# Substitutions in a minibinder designed against a Devosia monooxygenase

The target is antibiotic biosynthesis monooxygenase from Devosia sp.

Target sequence: MSLEPVTIIARIAPKAGRTSQLREVLVAMVAPTNREAGCVVYNLHEHPGEDGPTYSFYEVWLSQAALDEHMKTAHVQGFIDRLEELVEGEIEIERIRLLNDN

Starting binder: SEEELEEFLYGMAQKLKQILARPGGRKRILEKYGLTEESLEGLEEFLEEAKEKAKELGDEQMEADVEAIEMIVASLKMYLEEERRR

Backbone model:
Amino acid sequence: MSLEPVTIIARIAPKAGRTSQLREVLVAMVAPTNREAGCVVYNLHEHPGEDGPTYSFYEVWLSQAALDEHMKTAHVQGFIDRLEELVEGEIEIERIRLLNDN
Amino acid sequence: SEEELEEFLYGMAQKLKQILARPGGRKRILEKYGLTEESLEGLEEFLEEAKEKAKELGDEQMEADVEAIEMIVASLKMYLEEERRR
Repeated sequence: MSLEPVTIIARIAPKAGRTSQLREVLVAMVAPTNREAGCVVYNLHEHPGEDGPTYSFYEVWLSQAALDEHMKTAHVQGFIDRLEELVEGEIEIERIRLLNDN
Repeated sequence: SEEELEEFLYGMAQKLKQILARPGGRKRILEKYGLTEESLEGLEEFLEEAKEKAKELGDEQMEADVEAIEMIVASLKMYLEEERRR
């Protein structure tokens, strides 16, 4: 099991008519996530688009285990319970690696 | 003092997280602070004491900072073990 840091981008598109509600739920996760011991970076972004905004999180976690623990938290589970209501399709998650060191 | 310990742990956790997030972060930490298996084991003992203190104080943020440093130390020890096997 790797103890290396994990960096991901998560992309989230709101269902039609649900943008405000989704944004509120996403913003509400930021503070409690930043208090998690394993969280290094947790930044929420709004992306403009022709069909309205979409959202992404840029996240850095101390390890895969830290990210796994994040997924079990009440704030994330509360969001997961509302995915069918608020989110169009699935959340797109991509593991990435930072190449520059300045 | 308890306030000084709390500030020290917060600062350490934040600084180590910042370095760890960069490419080669484990190696950078080890080189920057001259850490060895022996010094990491000493740090683990210190962190055990700090964790008990955080629990006595009911200081959830201090406990989280200690836990973050413990996770980083475990990662550094694993890195040193991996390097020995090469």

All structures here are predictions, and the effect of each substitution is judged from the modelled interface rather than measured.

## 1. Pro23Glu

Pro23Glu is predicted to destabilize the complex. In the starting binder, Pro23 sits in a loop and rests against target Leu98, Leu99 and Asn100, whereas the mutant cannot be placed reliably. A flexible, charged residue probably suits this partly hydrophobic patch less well than a rigid, nonpolar ring. The starting binder remains the working design.

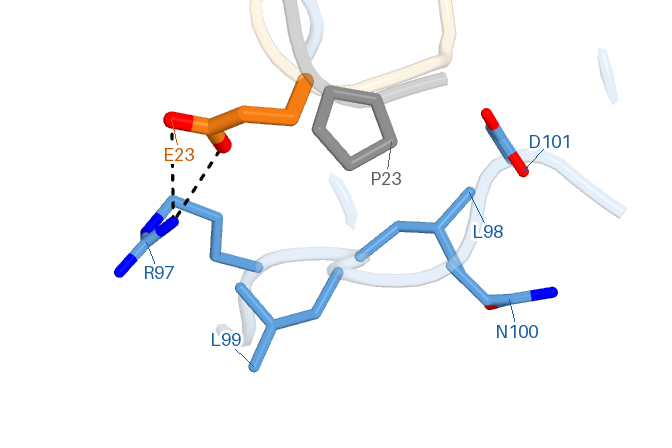
Pro23Glu beside target Arg97 to Asp101, with the old side chain gray, the new one orange and target residues blue. Each close-up shows one of several predicted models, with close polar atoms joined by dashes; a bond that most other predictions lack is treated as absent in the text.

## 2. Arg28Lys

Predicted affinity rises with Arg28Lys, which enters the working design. Arginine and lysine alike form a salt bridge from binder helix 2 to target Asp101. The charge pairing is preserved, and the contacts do not explain the preference for lysine.

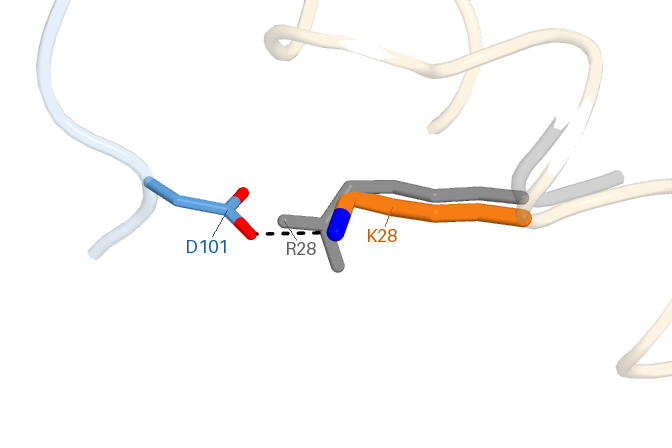
Arg28Lys with target Asp101.

## 3. Met78Glu

Met78Glu is strongly favored by the calculation and is carried forward. Methionine, in binder helix 4, packs against target Leu3. Glutamate keeps that packing and adds a hydrogen bond to the Leu3 backbone, which may help anchor the target's N-terminal loop.

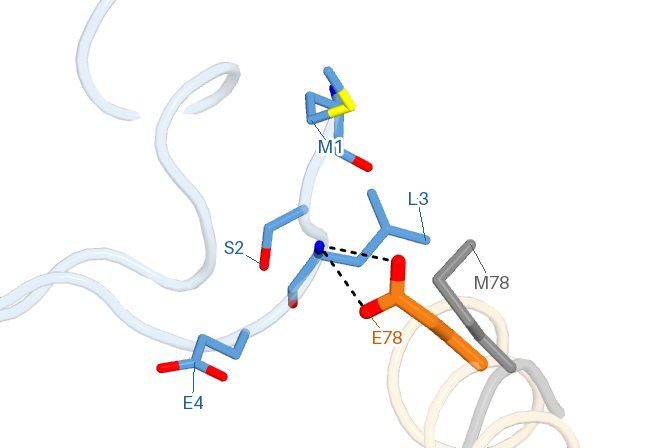
Met78Glu with target Met1 to Glu4.

## 4. Arg22Gln

The Arg22Gln mutant ranks lower and is dropped. In the working design, this loop arginine only grazes target Leu98, Asn100 and Asn102, and glutamine brushes Leu98 alone. Such faint contacts explain little, although a long, positive side chain may suit the target's acidic C-terminal tail.

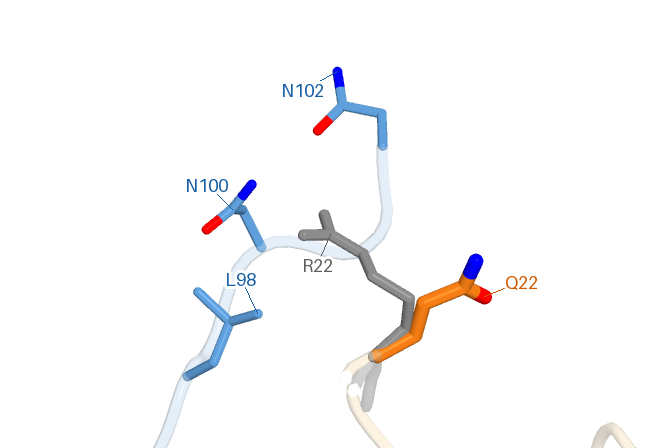
Arg22Gln with target Leu98, Asn100 and Asn102.

## 5. Arg26Glu

Arg26Glu is predicted to be harmful, so arginine stays. From binder helix 2, Arg26 packs against target Glu4 and forms a salt bridge with it. Glutamate loses this pairing, probably through charge repulsion, and merely skims target Ser2 and Leu3.

The neighboring contacts also rearrange. Binder Glu78 gives up its hold on target Leu3 and meets Met1, binder Leu20 reaches Leu3, and binder Ile72 leaves target Leu62.

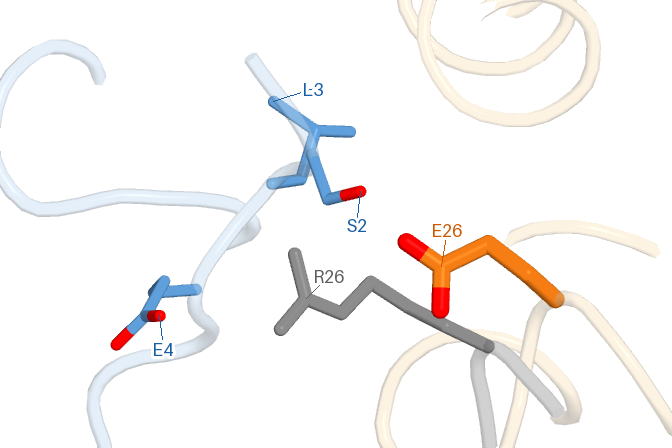
Arg26Glu with target Ser2, Leu3 and Glu4.

## 6. Lys17Asp

Predicted affinity falls sharply with Lys17Asp, which is rejected. Lys17, in binder helix 1, hydrogen-bonds to the backbone of target Ala37 and Cys39 and packs against Cys39 and Val40. The mutant yields no dependable binding mode. Aspartate is short and cannot donate hydrogen bonds to backbone carbonyls, so it probably replaces neither the reach nor the amino group of lysine.

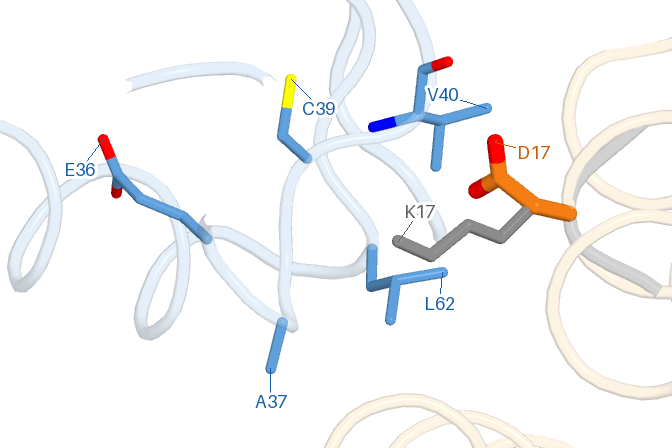
Lys17Asp overlaid on the earlier design's pose, with target Glu36, Ala37, Cys39, Val40 and Leu62.

## 7. Glu78Val

Glu78Val ranks far below the working design and is discarded. Valine still packs against target Leu3 but cannot make glutamate's hydrogen bond. Its branching at the beta carbon is also generally unfavorable in a helix. A new contact between binder Arg22 and target Asn102 evidently does not compensate.

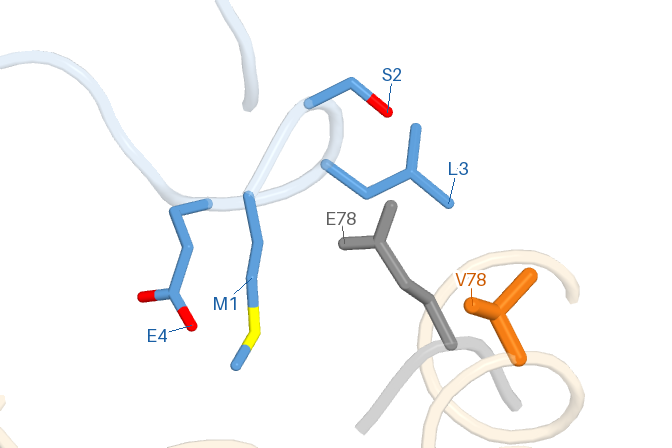
Glu78Val with target Met1 to Glu4.

## 8. Glu67Lys

Glu67Lys is predicted to be harmless but offers no clear gain, and it is not adopted. Glutamate in binder helix 4 lies just within reach of target Ala37, whereas lysine packs against it, and binder Met71 gains contact with target Gly38. Neither the added packing nor the reversed charge appears to matter much here.

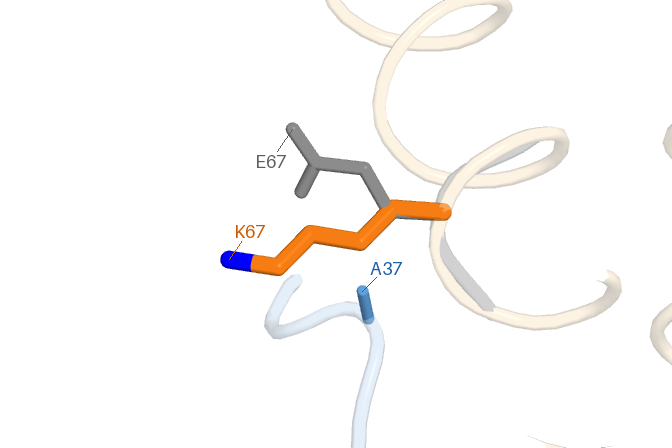
Glu67Lys with target Ala37.

## 9. Glu78Ala

The calculation disfavors Glu78Ala, and glutamate is retained. Alanine keeps contact with target Leu3 but loses the hydrogen bond to its backbone. The penalty is smaller than with valine, perhaps because alanine fits a helix well.

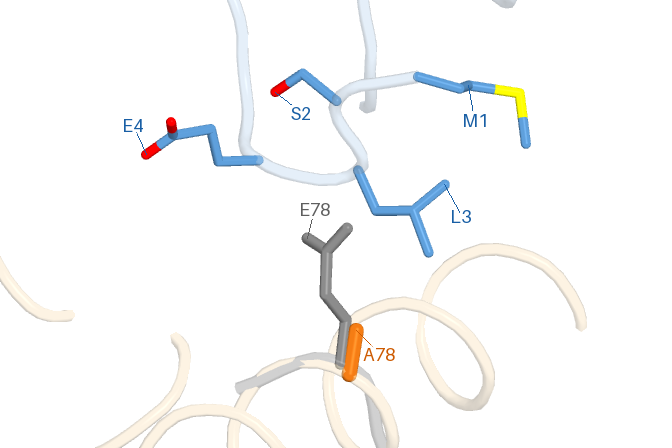
Glu78Ala with target Met1 to Glu4.

## 10. Glu78Ile

Glu78Ile is predicted to destabilize the complex severely and is set aside. Isoleucine packs against target Leu3 without a hydrogen bond, and binder Arg26 loses its packing against target Glu4. Methionine, valine, alanine and isoleucine all touch Leu3, yet all trail glutamate. This suggests that the polar group matters more than hydrophobic bulk, with beta branching an added liability.

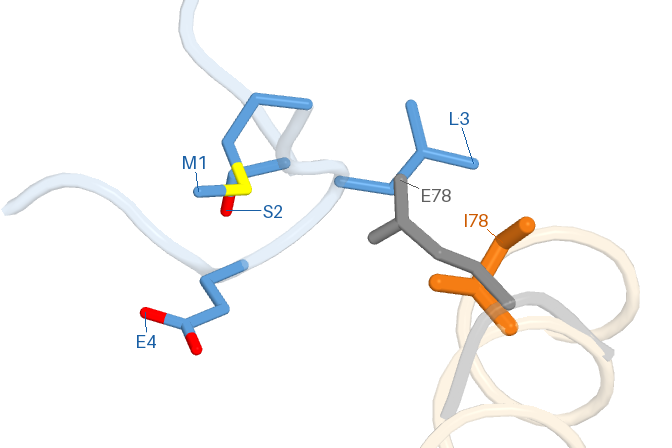
Glu78Ile with target Met1 to Glu4.

## 11. Leu20Ile, Arg26Val and Ala64Val

Together, Leu20Ile, Arg26Val and Ala64Val lower predicted affinity, and the mutant is not kept. In binder helix 1, Ile20 only brushes target Pro5 and Leu62, whereas leucine packs against Pro5. Val26 loses the salt bridge to target Glu4 and finds no lasting partner. In helix 4, Val64 turns alanine's faint contact with target Ala37 into packing.

Elsewhere, binder Met71 gains target Gly38, while binder Lys17 and Ser75 lose packing against target Cys39 and Leu3, respectively. The missing salt bridge is a plausible cause, given Arg26Glu, but the substitutions are not separated.

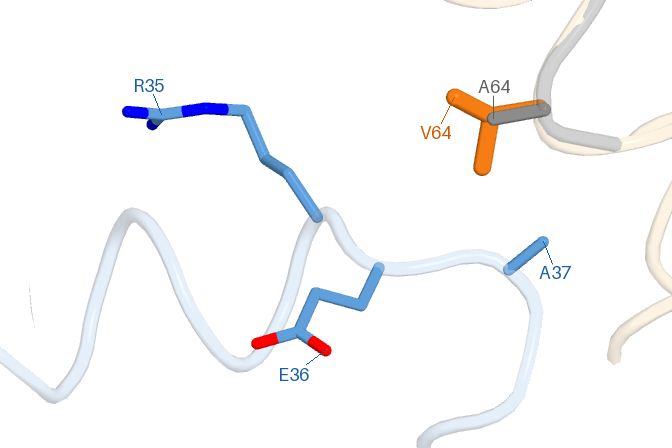
Ala64Val with target Arg35, Glu36 and Ala37.

## 12. Leu20Ile, Ala64Ser and Glu67Lys

The combination of Leu20Ile, Ala64Ser and Glu67Lys is predicted to stabilize the complex and becomes the working design. Ile20 keeps leucine's packing against target Pro5. Ser64 hydrogen-bonds to the backbone of target Arg35, which alanine only grazes, and Lys67 packs against target Ala37. Binder Arg22 also gains packing and a backbone hydrogen bond with target Asn102, and binder Met71 meets target Gly38.

The serine hydroxyl is an attractive explanation, since Glu67Lys alone is neutral, but no mutant isolates it. In this model, binder Glu78 packs against target Leu3 without its earlier hydrogen bond, so that bond may not fully explain glutamate's advantage.

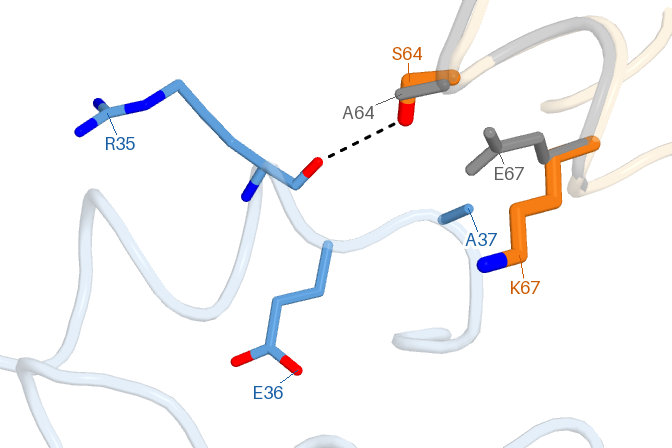
Ala64Ser and Glu67Lys with target Arg35, Glu36 and Ala37.

## 13. Lys17Leu, Pro23Leu and Glu78Met

The mutant carrying Lys17Leu, Pro23Leu and Glu78Met is heavily disfavored by the calculation and is rejected. It has no trustworthy placement on the target. Leucine cannot supply the hydrogen bonds from Lys17 to target Ala37 and Cys39, the proline lying along target Leu98 to Asp101 is gone, and position 78 reverts to a less favored residue. Each position has proved sensitive alone, so any of them may contribute.

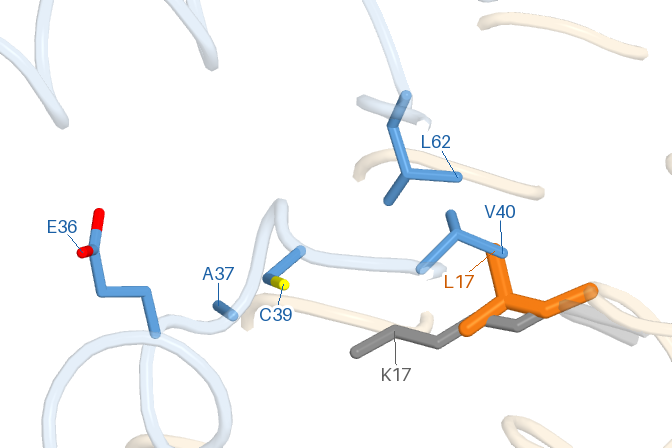
Lys17Leu overlaid on the earlier design's pose, with target Glu36, Ala37, Cys39, Val40 and Leu62.

## 14. Lys67Leu

Lys67Leu leaves predicted affinity essentially unchanged, and lysine stays. Leucine packs against target Ala37 as lysine does, while binder Met71 loses contact with target Ala66. Position 67 thus appears to tolerate acidic, basic and nonpolar side chains.

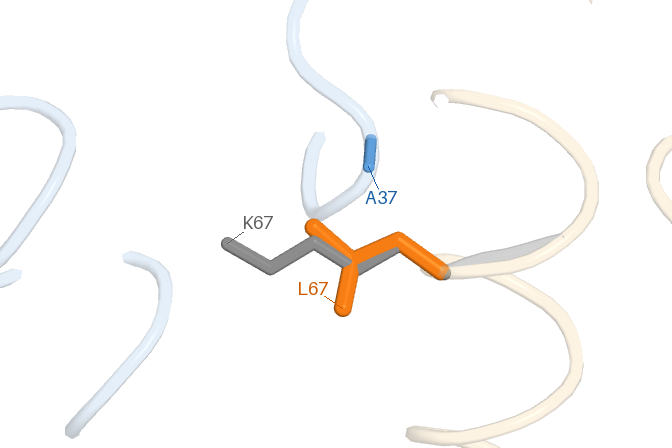
Lys67Leu with target Ala37.

## 15. Ser75Trp

Ser75Trp ranks lower and is not carried forward. Serine, in binder helix 4, packs against target Leu3 and hydrogen-bonds to its backbone. Tryptophan bonds to the backbone of target Met1 instead and spreads across Met1, Ser2, Leu3 and Leu62.

Binder Lys17 and Gln18 gain hydrogen bonds to the backbone of target Glu36 and Val40, respectively, and binder Ile20 moves from target Pro5 to Leu3. Binder Lys17 also loses target Leu62, and binder Pro23 loses target Leu99. The bulky ring seems to win its contacts by displacing a better-fitting arrangement.

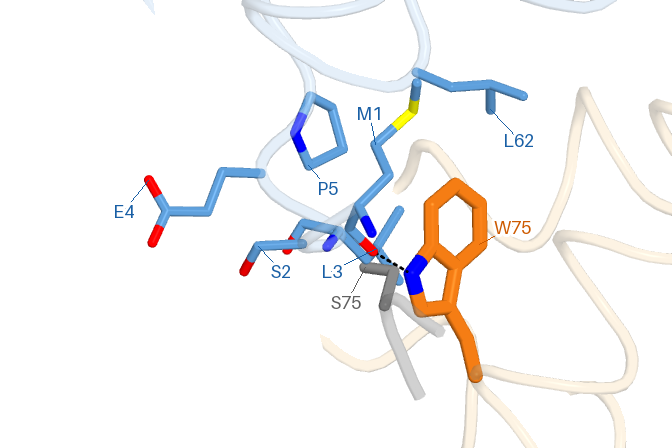
Ser75Trp with target Met1 to Pro5 and Leu62.

## 16. Arg22Trp, Pro23Leu and Glu78Ile

Combining Arg22Trp, Pro23Leu and Glu78Ile is predicted to be very harmful, and the working design stands. The substitutions replace the arginine bonded to target Asn102, the proline along target Leu98 to Asp101 and the glutamate against target Leu3. No convincing complex emerges, so the new contacts cannot be assessed. Glu78Ile is costly alone, and the share of the loop substitutions is unknown.

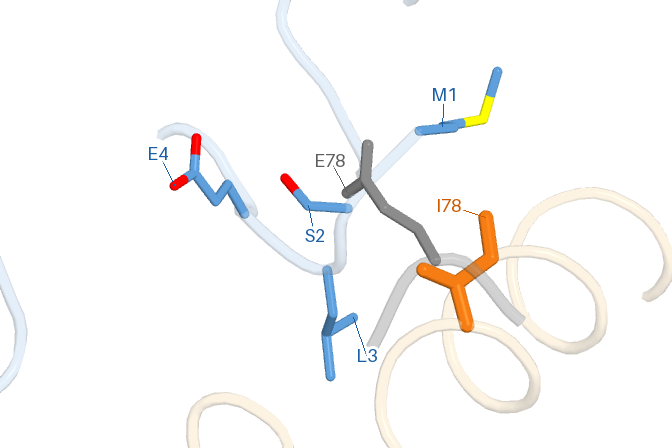
Glu78Ile with target Met1 to Glu4.

## Final design and target preferences

The best design comes from mutant 12 and carries Leu20Ile, Arg28Lys, Ala64Ser, Glu67Lys and Met78Glu. It ranks far above the starting binder, and its interface is predicted with confidence.

Final binder: SEEELEEFLYGMAQKLKQIIARPGGRKKILEKYGLTEESLEGLEEFLEEAKEKAKELGDEQMESDVKAIEMIVASLKEYLEEERRR

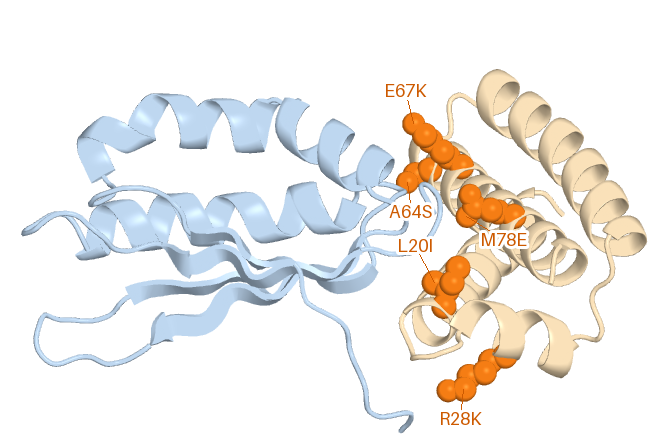
The final complex, with the target pale blue, the binder pale orange and side chains that differ from the start as orange spheres.

The predictions favor a binder that pairs polar side chains with the exposed backbone and acidic residues of the target's loops. At target Ala37 and Cys39, they favor a long hydrogen-bond donor, binder Lys17. Nearby, binder Ser64 bonds to target Arg35, though its own contribution is uncertain, and binder position 67 is permissive. Binder Ala68, Met71 and Ile72 supply nonpolar packing around target Ala37, Gly38 and Leu62, but are not varied.

At the target's N-terminus, the calculation prefers binder Glu78 and a small, polar Ser75 beside Leu3, with a positive Arg26 facing Glu4 and an aliphatic residue at position 20 against Pro5. Along the C-terminal tail, it prefers binder Pro23 on Leu98 to Asp101, Lys28 opposite Asp101 and Arg22 near Asn102.

The substitutions to avoid, on these predictions, are acidic residues at binder positions 17, 23 and 26, tryptophan at 75, and nonpolar residues at 78, especially beta-branched ones.